Designing a minibinder against a Streptomyces peptidase inhibitor family I36 protein

The binder covers a patch of strands and loops on this Streptomyces family I36 protein, where exposed tryptophans and tyrosines lie alongside an arginine and several aspartates. It is 67 residues long and meets the target through its second and third helices. All structures and outcomes here are computed, and none has been measured.

Target sequence: MEFKMKVGTTISALALATGALAATAVPAQAVGGCPEAKLCLYTGTNFTGLAFTAASTAACFDLRNYAGLDGNVRSYVNNLPVKATLWYYYSSSSVTIRSGGFSSNSSGTEVEDAYWVCTGDAA

Starting binder: MLEEMREFGKKLTDKKLKTRMEMIIGAVEAIQEKVKDPEERKKYEAIIENEFKKLKETYAEKEAAKQ

This is the structural model for those sequences.
């Protein structure tokens, strides 16, 4: 049995295609000016007042430590490759933002009142 | 309430229980800081107290299973 990898000598061509696919698979990160691979939370609507960014895919953050953000999550962009879950102090419930999810206006929703956020399965 | 919660949190070795305990403590802190109406404060504190009770029960079940 010859080396299966030698049959795949066309890997150079596959690698080129793979490289191109990897380069083109980057999610749109222009929304709100939120950097690629970050979670962004804003104190104003329409992606104004950026107050929080995180690149971690498995961490929790106390939003009370971010000036003006606590009780004021008014827009968001999740450019992480994992979900982000927002938690509220007045209930045992939460809201999940899917990977790639965004909103230009979360005012008047439970998202606005979040005090804690966890990325991935950290919580 | 907070002192008891913080002391209990020191017993936790499970990562998810520790995280949940930190969130519970944070919720009580937020309620005490931000909720002005005494009736709403009492209501929200009761909800979070129930979450603390559930966490303690989960911990006790896990400890019993180790035996």
């Amino acid at each position: 049995m010859e080396f299966k990898m030698k049959v795949g000598t066309t890997i150079s061509a596959l690698a080129l295609a793979t490289g191109a696919l990897a380069a083109t698979a980057v999610p749109a990160q222009a929304v709100g000016g939120c950097p690629e691979a970050k979670l962004c939370l804003y104190t104003g609507t329409n992606f104004t007042g950026l107050a929080f960014t995180a690149a971690s895919t498995a961490a929790c953050f106390d939003l009370r430590n971010y000036a003006g953000l606590d009780g004021n999550v008014r827009s968001y962009v999740n450019n992480l490759p994992v979900k982000a879950t927002l938690w509220y102090y007045y209930s045992s419930s939460s809201v999940t933002i899917r990977s790639g999810g965004f909103s230009s206006n979360s005012s008047g929703t439970e998202v606005e009142d979040a005090y804690w956020v966890c990325t991935g399965d950290a919580a | 309430m907070l002192e008891e919660m913080r002391e209990f949190g020191k017993k936790l070795t499970d990562k998810k229980l520790k995280t949940r305990m930190e969130m519970i403590i944070g919720a009580v802190e937020a309620i005490q800081e931000k909720v002005k109406d005494p009736e709403e404060r009492k209501k929200y504190e009761a909800i979070i107290e129930n979450e603390f009770k559930k966490l303690k029960e989960t911990y006790a079940e896990k400890e019993a299973a180790k035996q």

Each candidate is built on the incumbent, the best design so far, and compared with it.

The first candidate changes Glu29 to Tyr in helix 2, where the glutamate forms a salt bridge with target Arg64. Following this mutation, the binder is predicted to bind far less tightly. No reliable complex emerges, plausibly because a bulky neutral ring cannot replace the charge pair.

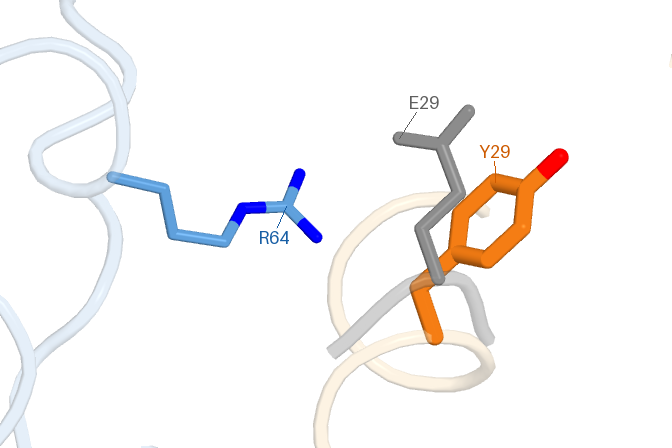
Glu29 to Tyr beside Arg64, with the old side chain gray, the new one orange and target residues blue. Dashes in these pictures mark polar contacts in a single prediction; the discussion ignores those that don't recur across predictions.

Next is Glu22 to Ser, at a helix 2 position resting against target Trp116. This seems to leave predicted affinity about intact. Serine still touches the tryptophan, suggesting that the contact needs neither length nor charge. The incumbent stays.

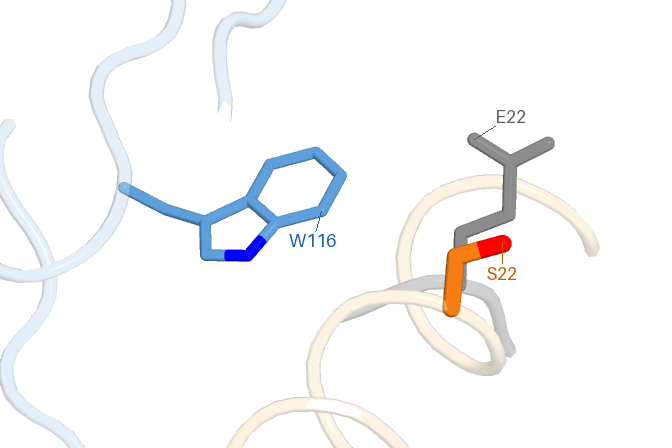
Glu22 to Ser beside target Trp116.

Gly26 to Arg comes paired with Ala27 to Thr. The glycine makes a backbone hydrogen bond to target Arg64, and the alanine lies against target Tyr89 and Tyr115. When the pair is modeled, the complex is severely destabilized and has no dependable arrangement. Crowding or repulsion from Arg64 could be responsible, but neither mutation is tested alone.

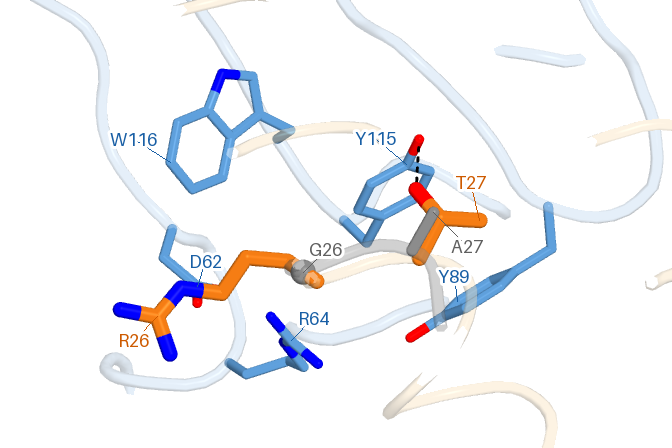
Gly26 to Arg and Ala27 to Thr near target Arg64, Tyr89 and Tyr115.

Met23 to Arg alters a helix 2 residue that contacts target Trp87 and Trp116 and makes a backbone hydrogen bond to Tyr115. The prediction is a better binder, and it becomes the incumbent. Arginine keeps those interactions and also lies against Tyr115, so its flat, charged guanidinium group may suit this aromatic cluster. The gain comes even though Gly26 loses its hydrogen bond and binder Glu33 approaches the like-charged target Asp70.

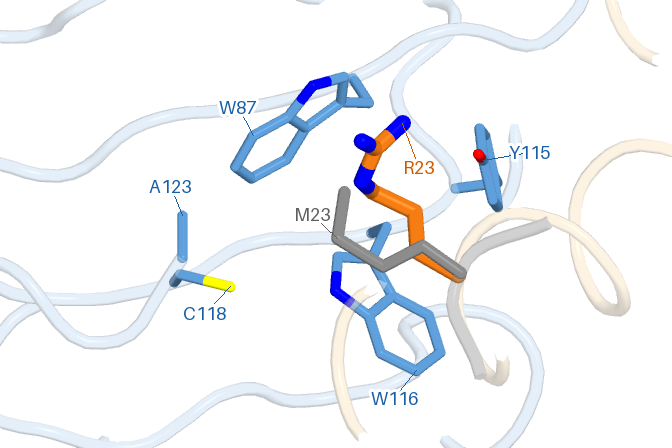
Met23 to Arg among target Trp87, Tyr115 and Trp116.

In helix 3, Ile47 to Ala shortens a side chain that leans on target Ser91 and Ser92. This is predicted to weaken binding. Alanine makes no lasting contact with the target, probably because it cannot reach the loop.

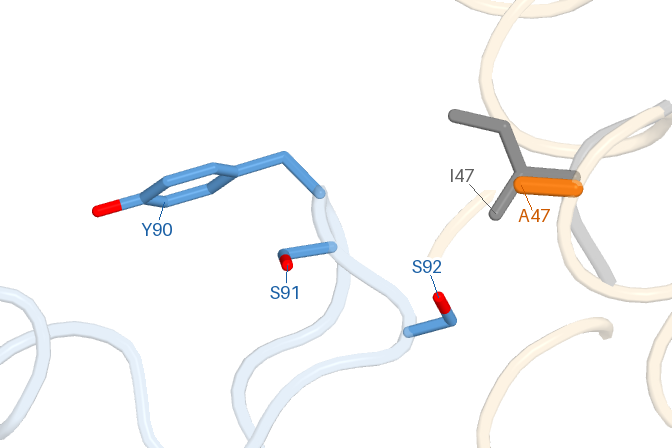
Ile47 to Ala beside target Ser91 and Ser92.

Arg23 to Lys replaces the residue lying against target Trp87, Tyr115 and Trp116. Set against the incumbent, this variant's computed binding is far inferior, with no trustworthy placement. Positive charge alone is apparently insufficient. Lysine's compact charged tip may be harder to bury among rings than either a flat guanidinium or neutral methionine.

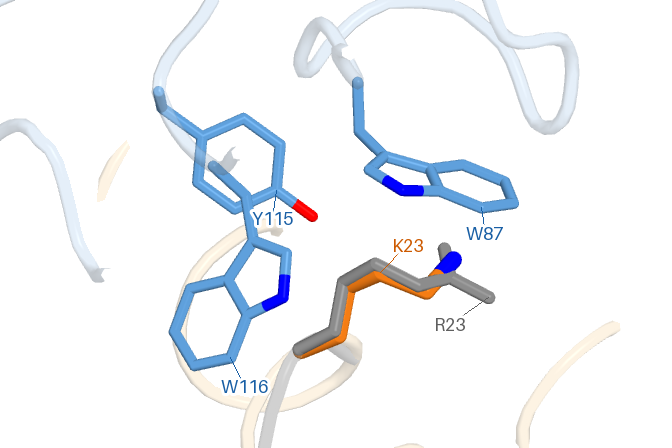
Arg23 to Lys among target Trp87, Tyr115 and Trp116.

Gly26 to Tyr puts a ring where the incumbent only grazes target Arg64 and Tyr115. With this mutation, the binder is expected to hold the target much less tightly. The complex cannot be placed with confidence, and the helix likely sits too close to the target for so large a group.

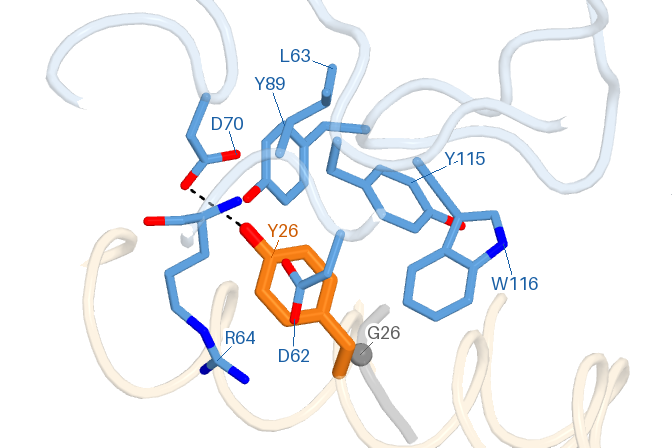
Gly26 to Tyr near target Arg64, Tyr115 and Trp116.

Thr19 to Pro changes the helix 2 residue touching target Cys60. It seems to diminish predicted affinity sharply, leaving no credible bound structure. Proline lacks the backbone amide hydrogen used in helical bonding, so it may distort the main binding helix.

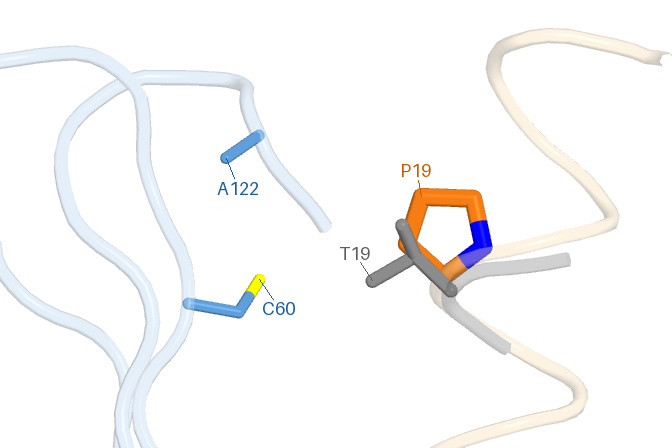
Thr19 to Pro near target Cys60 and Ala122.

Another candidate combines Ala30 to Ile with Tyr44 to Val. Both original residues contact target Tyr89, and Tyr44, from helix 3, also meets Tyr90. In the model, the complex is greatly destabilized and its geometry is uncertain. Isoleucine might crowd Tyr89 while valine gives up aromatic contact, though their effects cannot be separated.

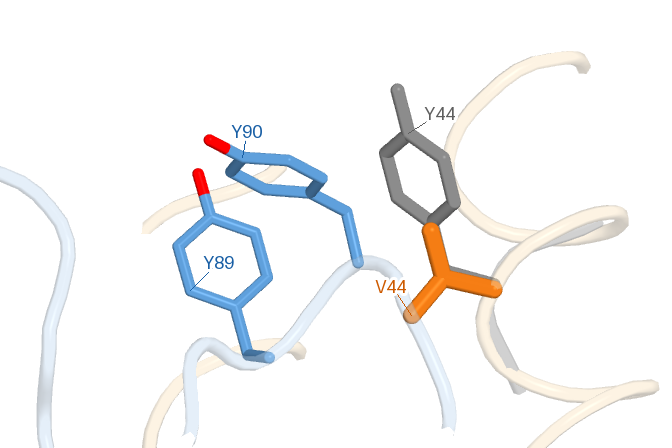
Tyr44 to Val beside target Tyr89 and Tyr90, with the variant laid onto the earlier design's pose.

Arg23 to Phe offers a ring in place of arginine's contacts with target Trp87, Tyr115 and Trp116. This is probably a much worse binder, as the prediction finds no convincing complex. Since methionine and arginine both fit, a rigid ring may be unable to thread between the target's aromatics.

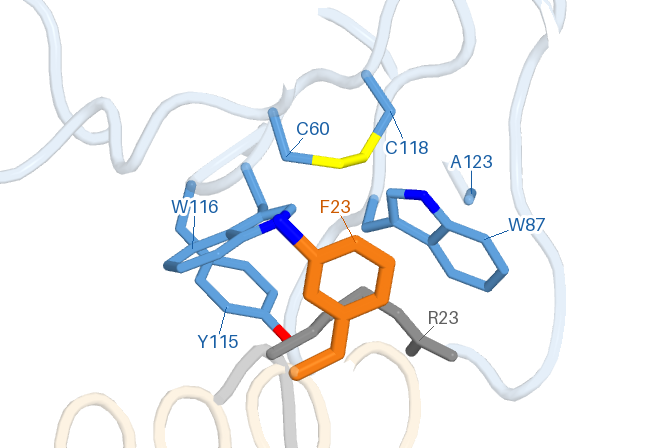
Arg23 to Phe among target Trp87, Tyr115 and Trp116.

Lys34 to Leu replaces a helix 2 residue that forms a salt bridge with target Asp70 and rests on Tyr89. The mutation is predicted to weaken binding greatly, and no reliable pose results. Leucine could supply nonpolar surface for the tyrosine, but it cannot pair with the aspartate, which is the likely problem.

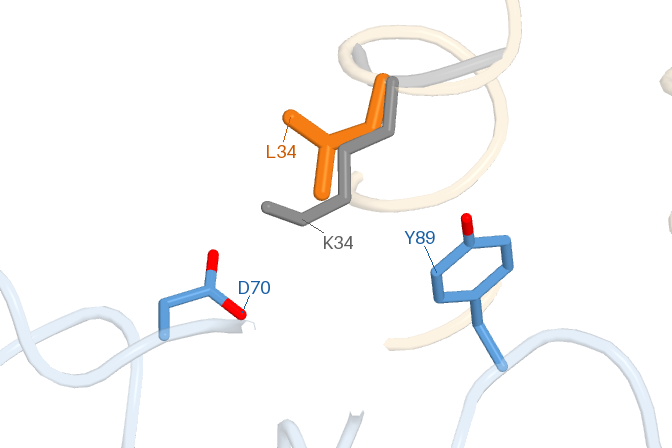
Lys34 to Leu beside target Asp70 and Tyr89, with the variant laid onto the earlier design's pose.

Gly26 to Ala arrives with Ala30 to Ser. The glycine just brushes target Arg64 and Tyr115, while the alanine touches Tyr89. Against the incumbent, computed binding is far superior, and both mutations are carried forward. Ala26 now nestles against target Tyr115 and Trp116, and Ser30 keeps the Tyr89 contact, although Arg23 loses its backbone hydrogen bond. A methyl group may fill a gap too small for arginine or tyrosine and also steady the helix, but the gain belongs to the pair.

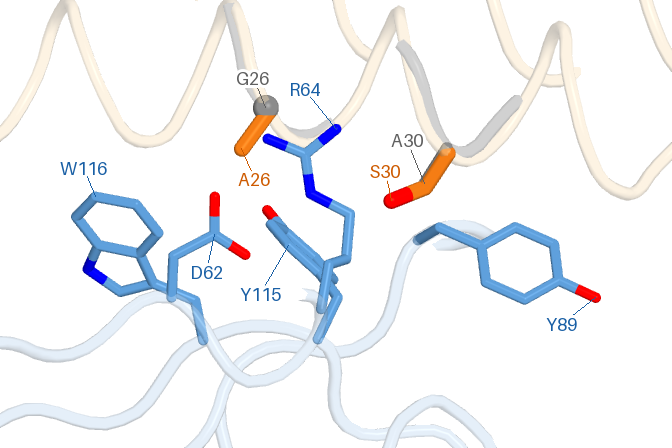
Gly26 to Ala and Ala30 to Ser near target Tyr89, Tyr115 and Trp116.

Ile48 to His changes a helix 3 residue in only glancing contact with target Tyr89 and Ser91. Following this mutation, the binder is predicted to bind more tightly, making it the new incumbent. Histidine hydrogen bonds to the backbone of Tyr89, and the bond between binder Arg23 and target Tyr115 returns. The imidazole plausibly helps by satisfying a polar group in the loop, which isoleucine cannot do.

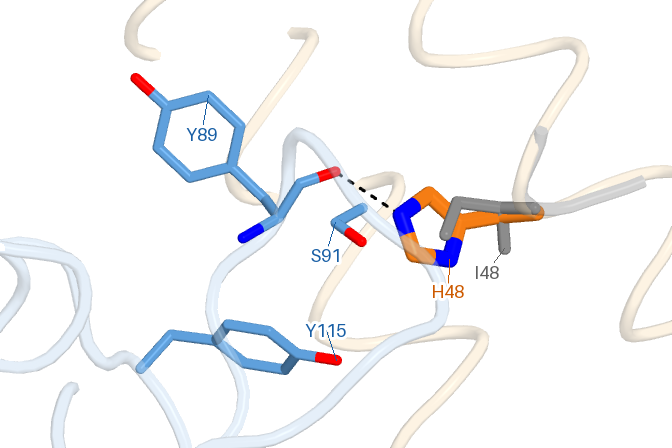
Ile48 to His near target Tyr89 and Ser91.

Glu22 to Asp is then combined with Lys34 to Phe. The glutamate touches target Trp116, and the lysine engages Asp70 and Tyr89. Together the mutations seem to reduce predicted affinity steeply. Asp22 still meets Trp116 and Phe34 touches both of lysine's partners, but the salt bridge is gone. So are the Arg23 hydrogen bond and the contact between binder Tyr44 and target Tyr89. This candidate alone cannot apportion the loss.

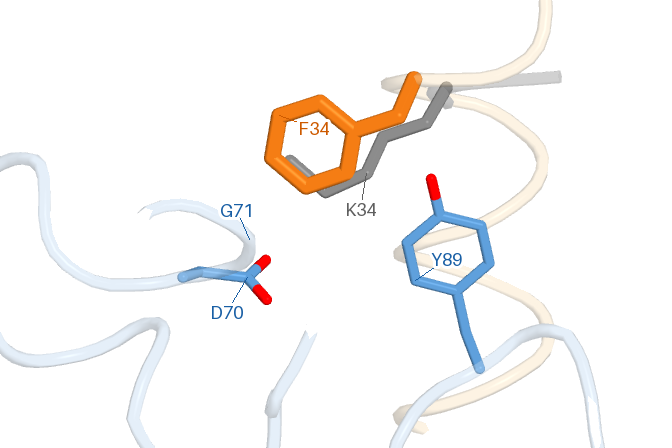
Lys34 to Phe beside target Asp70 and Tyr89.

Lys34 to Phe is also tried by itself, replacing the same interactions with target Asp70 and Tyr89. When it is modeled, the complex is strongly destabilized. The ring touches both residues, but the salt bridge and the Arg23 hydrogen bond again disappear. This mutation is thus enough for a large loss without Asp22, and, as with leucine, the missing charge is the likely cause.

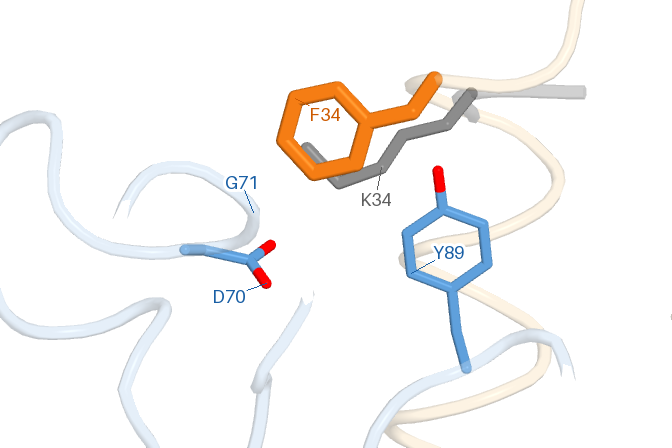
Lys34 to Phe near target Asp70, Gly71 and Tyr89.

A further candidate pairs Lys34 to Phe, at that Asp70 and Tyr89 contact, with Glu57 to Ala, at a helix 3 position that has no persistent target contact. The prediction is a worse binder. Phe34 touches the same residues without a salt bridge, Ala57 stays clear of the target, and the Arg23 hydrogen bond and the Tyr44 contact with Tyr89 are lost. The drop is milder than with Phe34 alone, which the contacts do not explain.

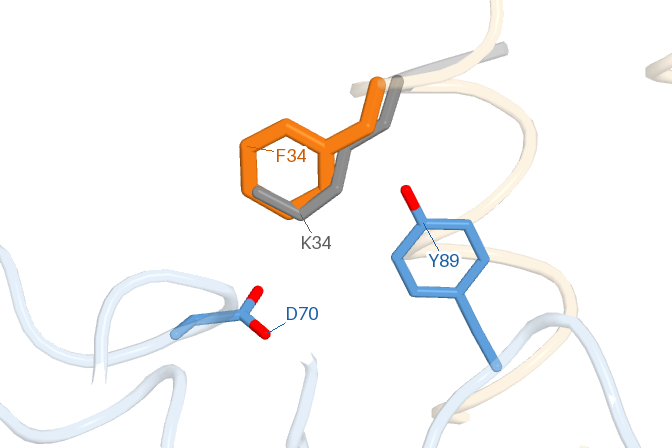
Lys34 to Phe against target Asp70 and Tyr89.

The best design overall carries Met23 to Arg, Gly26 to Ala, Ala30 to Ser and Ile48 to His. It is predicted to bind far better than the starting binder, with a confidently modeled interface.

Final binder: MLEEMREFGKKLTDKKLKTRMERIIAAVESIQEKVKDPEERKKYEAIHENEFKKLKETYAEKEAAKQ

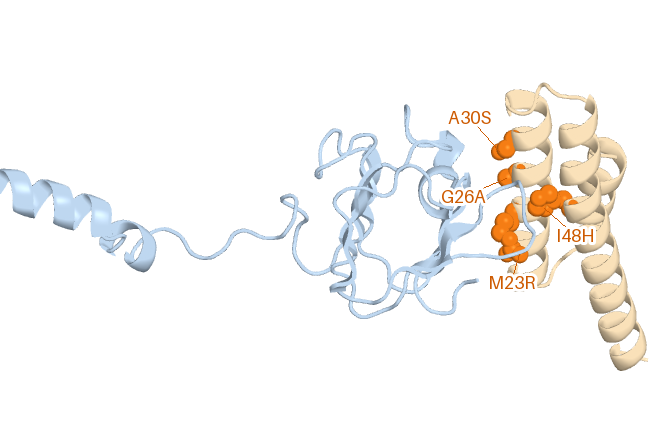
The whole final complex, with the target pale blue, the binder pale orange and the side chains that differ from the start as orange spheres.

For this target, the predictions favor an unbroken helix 2 laid across the aromatic patch. Binder position 23 does best with arginine against target Trp87, Tyr115 and Trp116, while methionine is workable and lysine and phenylalanine fare poorly. Positions 26, 27 and 30 appear to need small residues, with Ala26 and Ser30 favored as a pair. Glu29 and Lys34 supply opposite charges for target Arg64 and Asp70, whereas position 22 tolerates serine.

From helix 3, the predictions favor a side chain with isoleucine's reach at 47 for target Ser91 and Ser92, and histidine at 48 to bond with the Tyr89 backbone. Tyr44 is worth retaining beside target Tyr89 and Tyr90, though it is never changed alone. The things to avoid are proline at 19, bulk at 26, and neutral replacements for either salt bridge.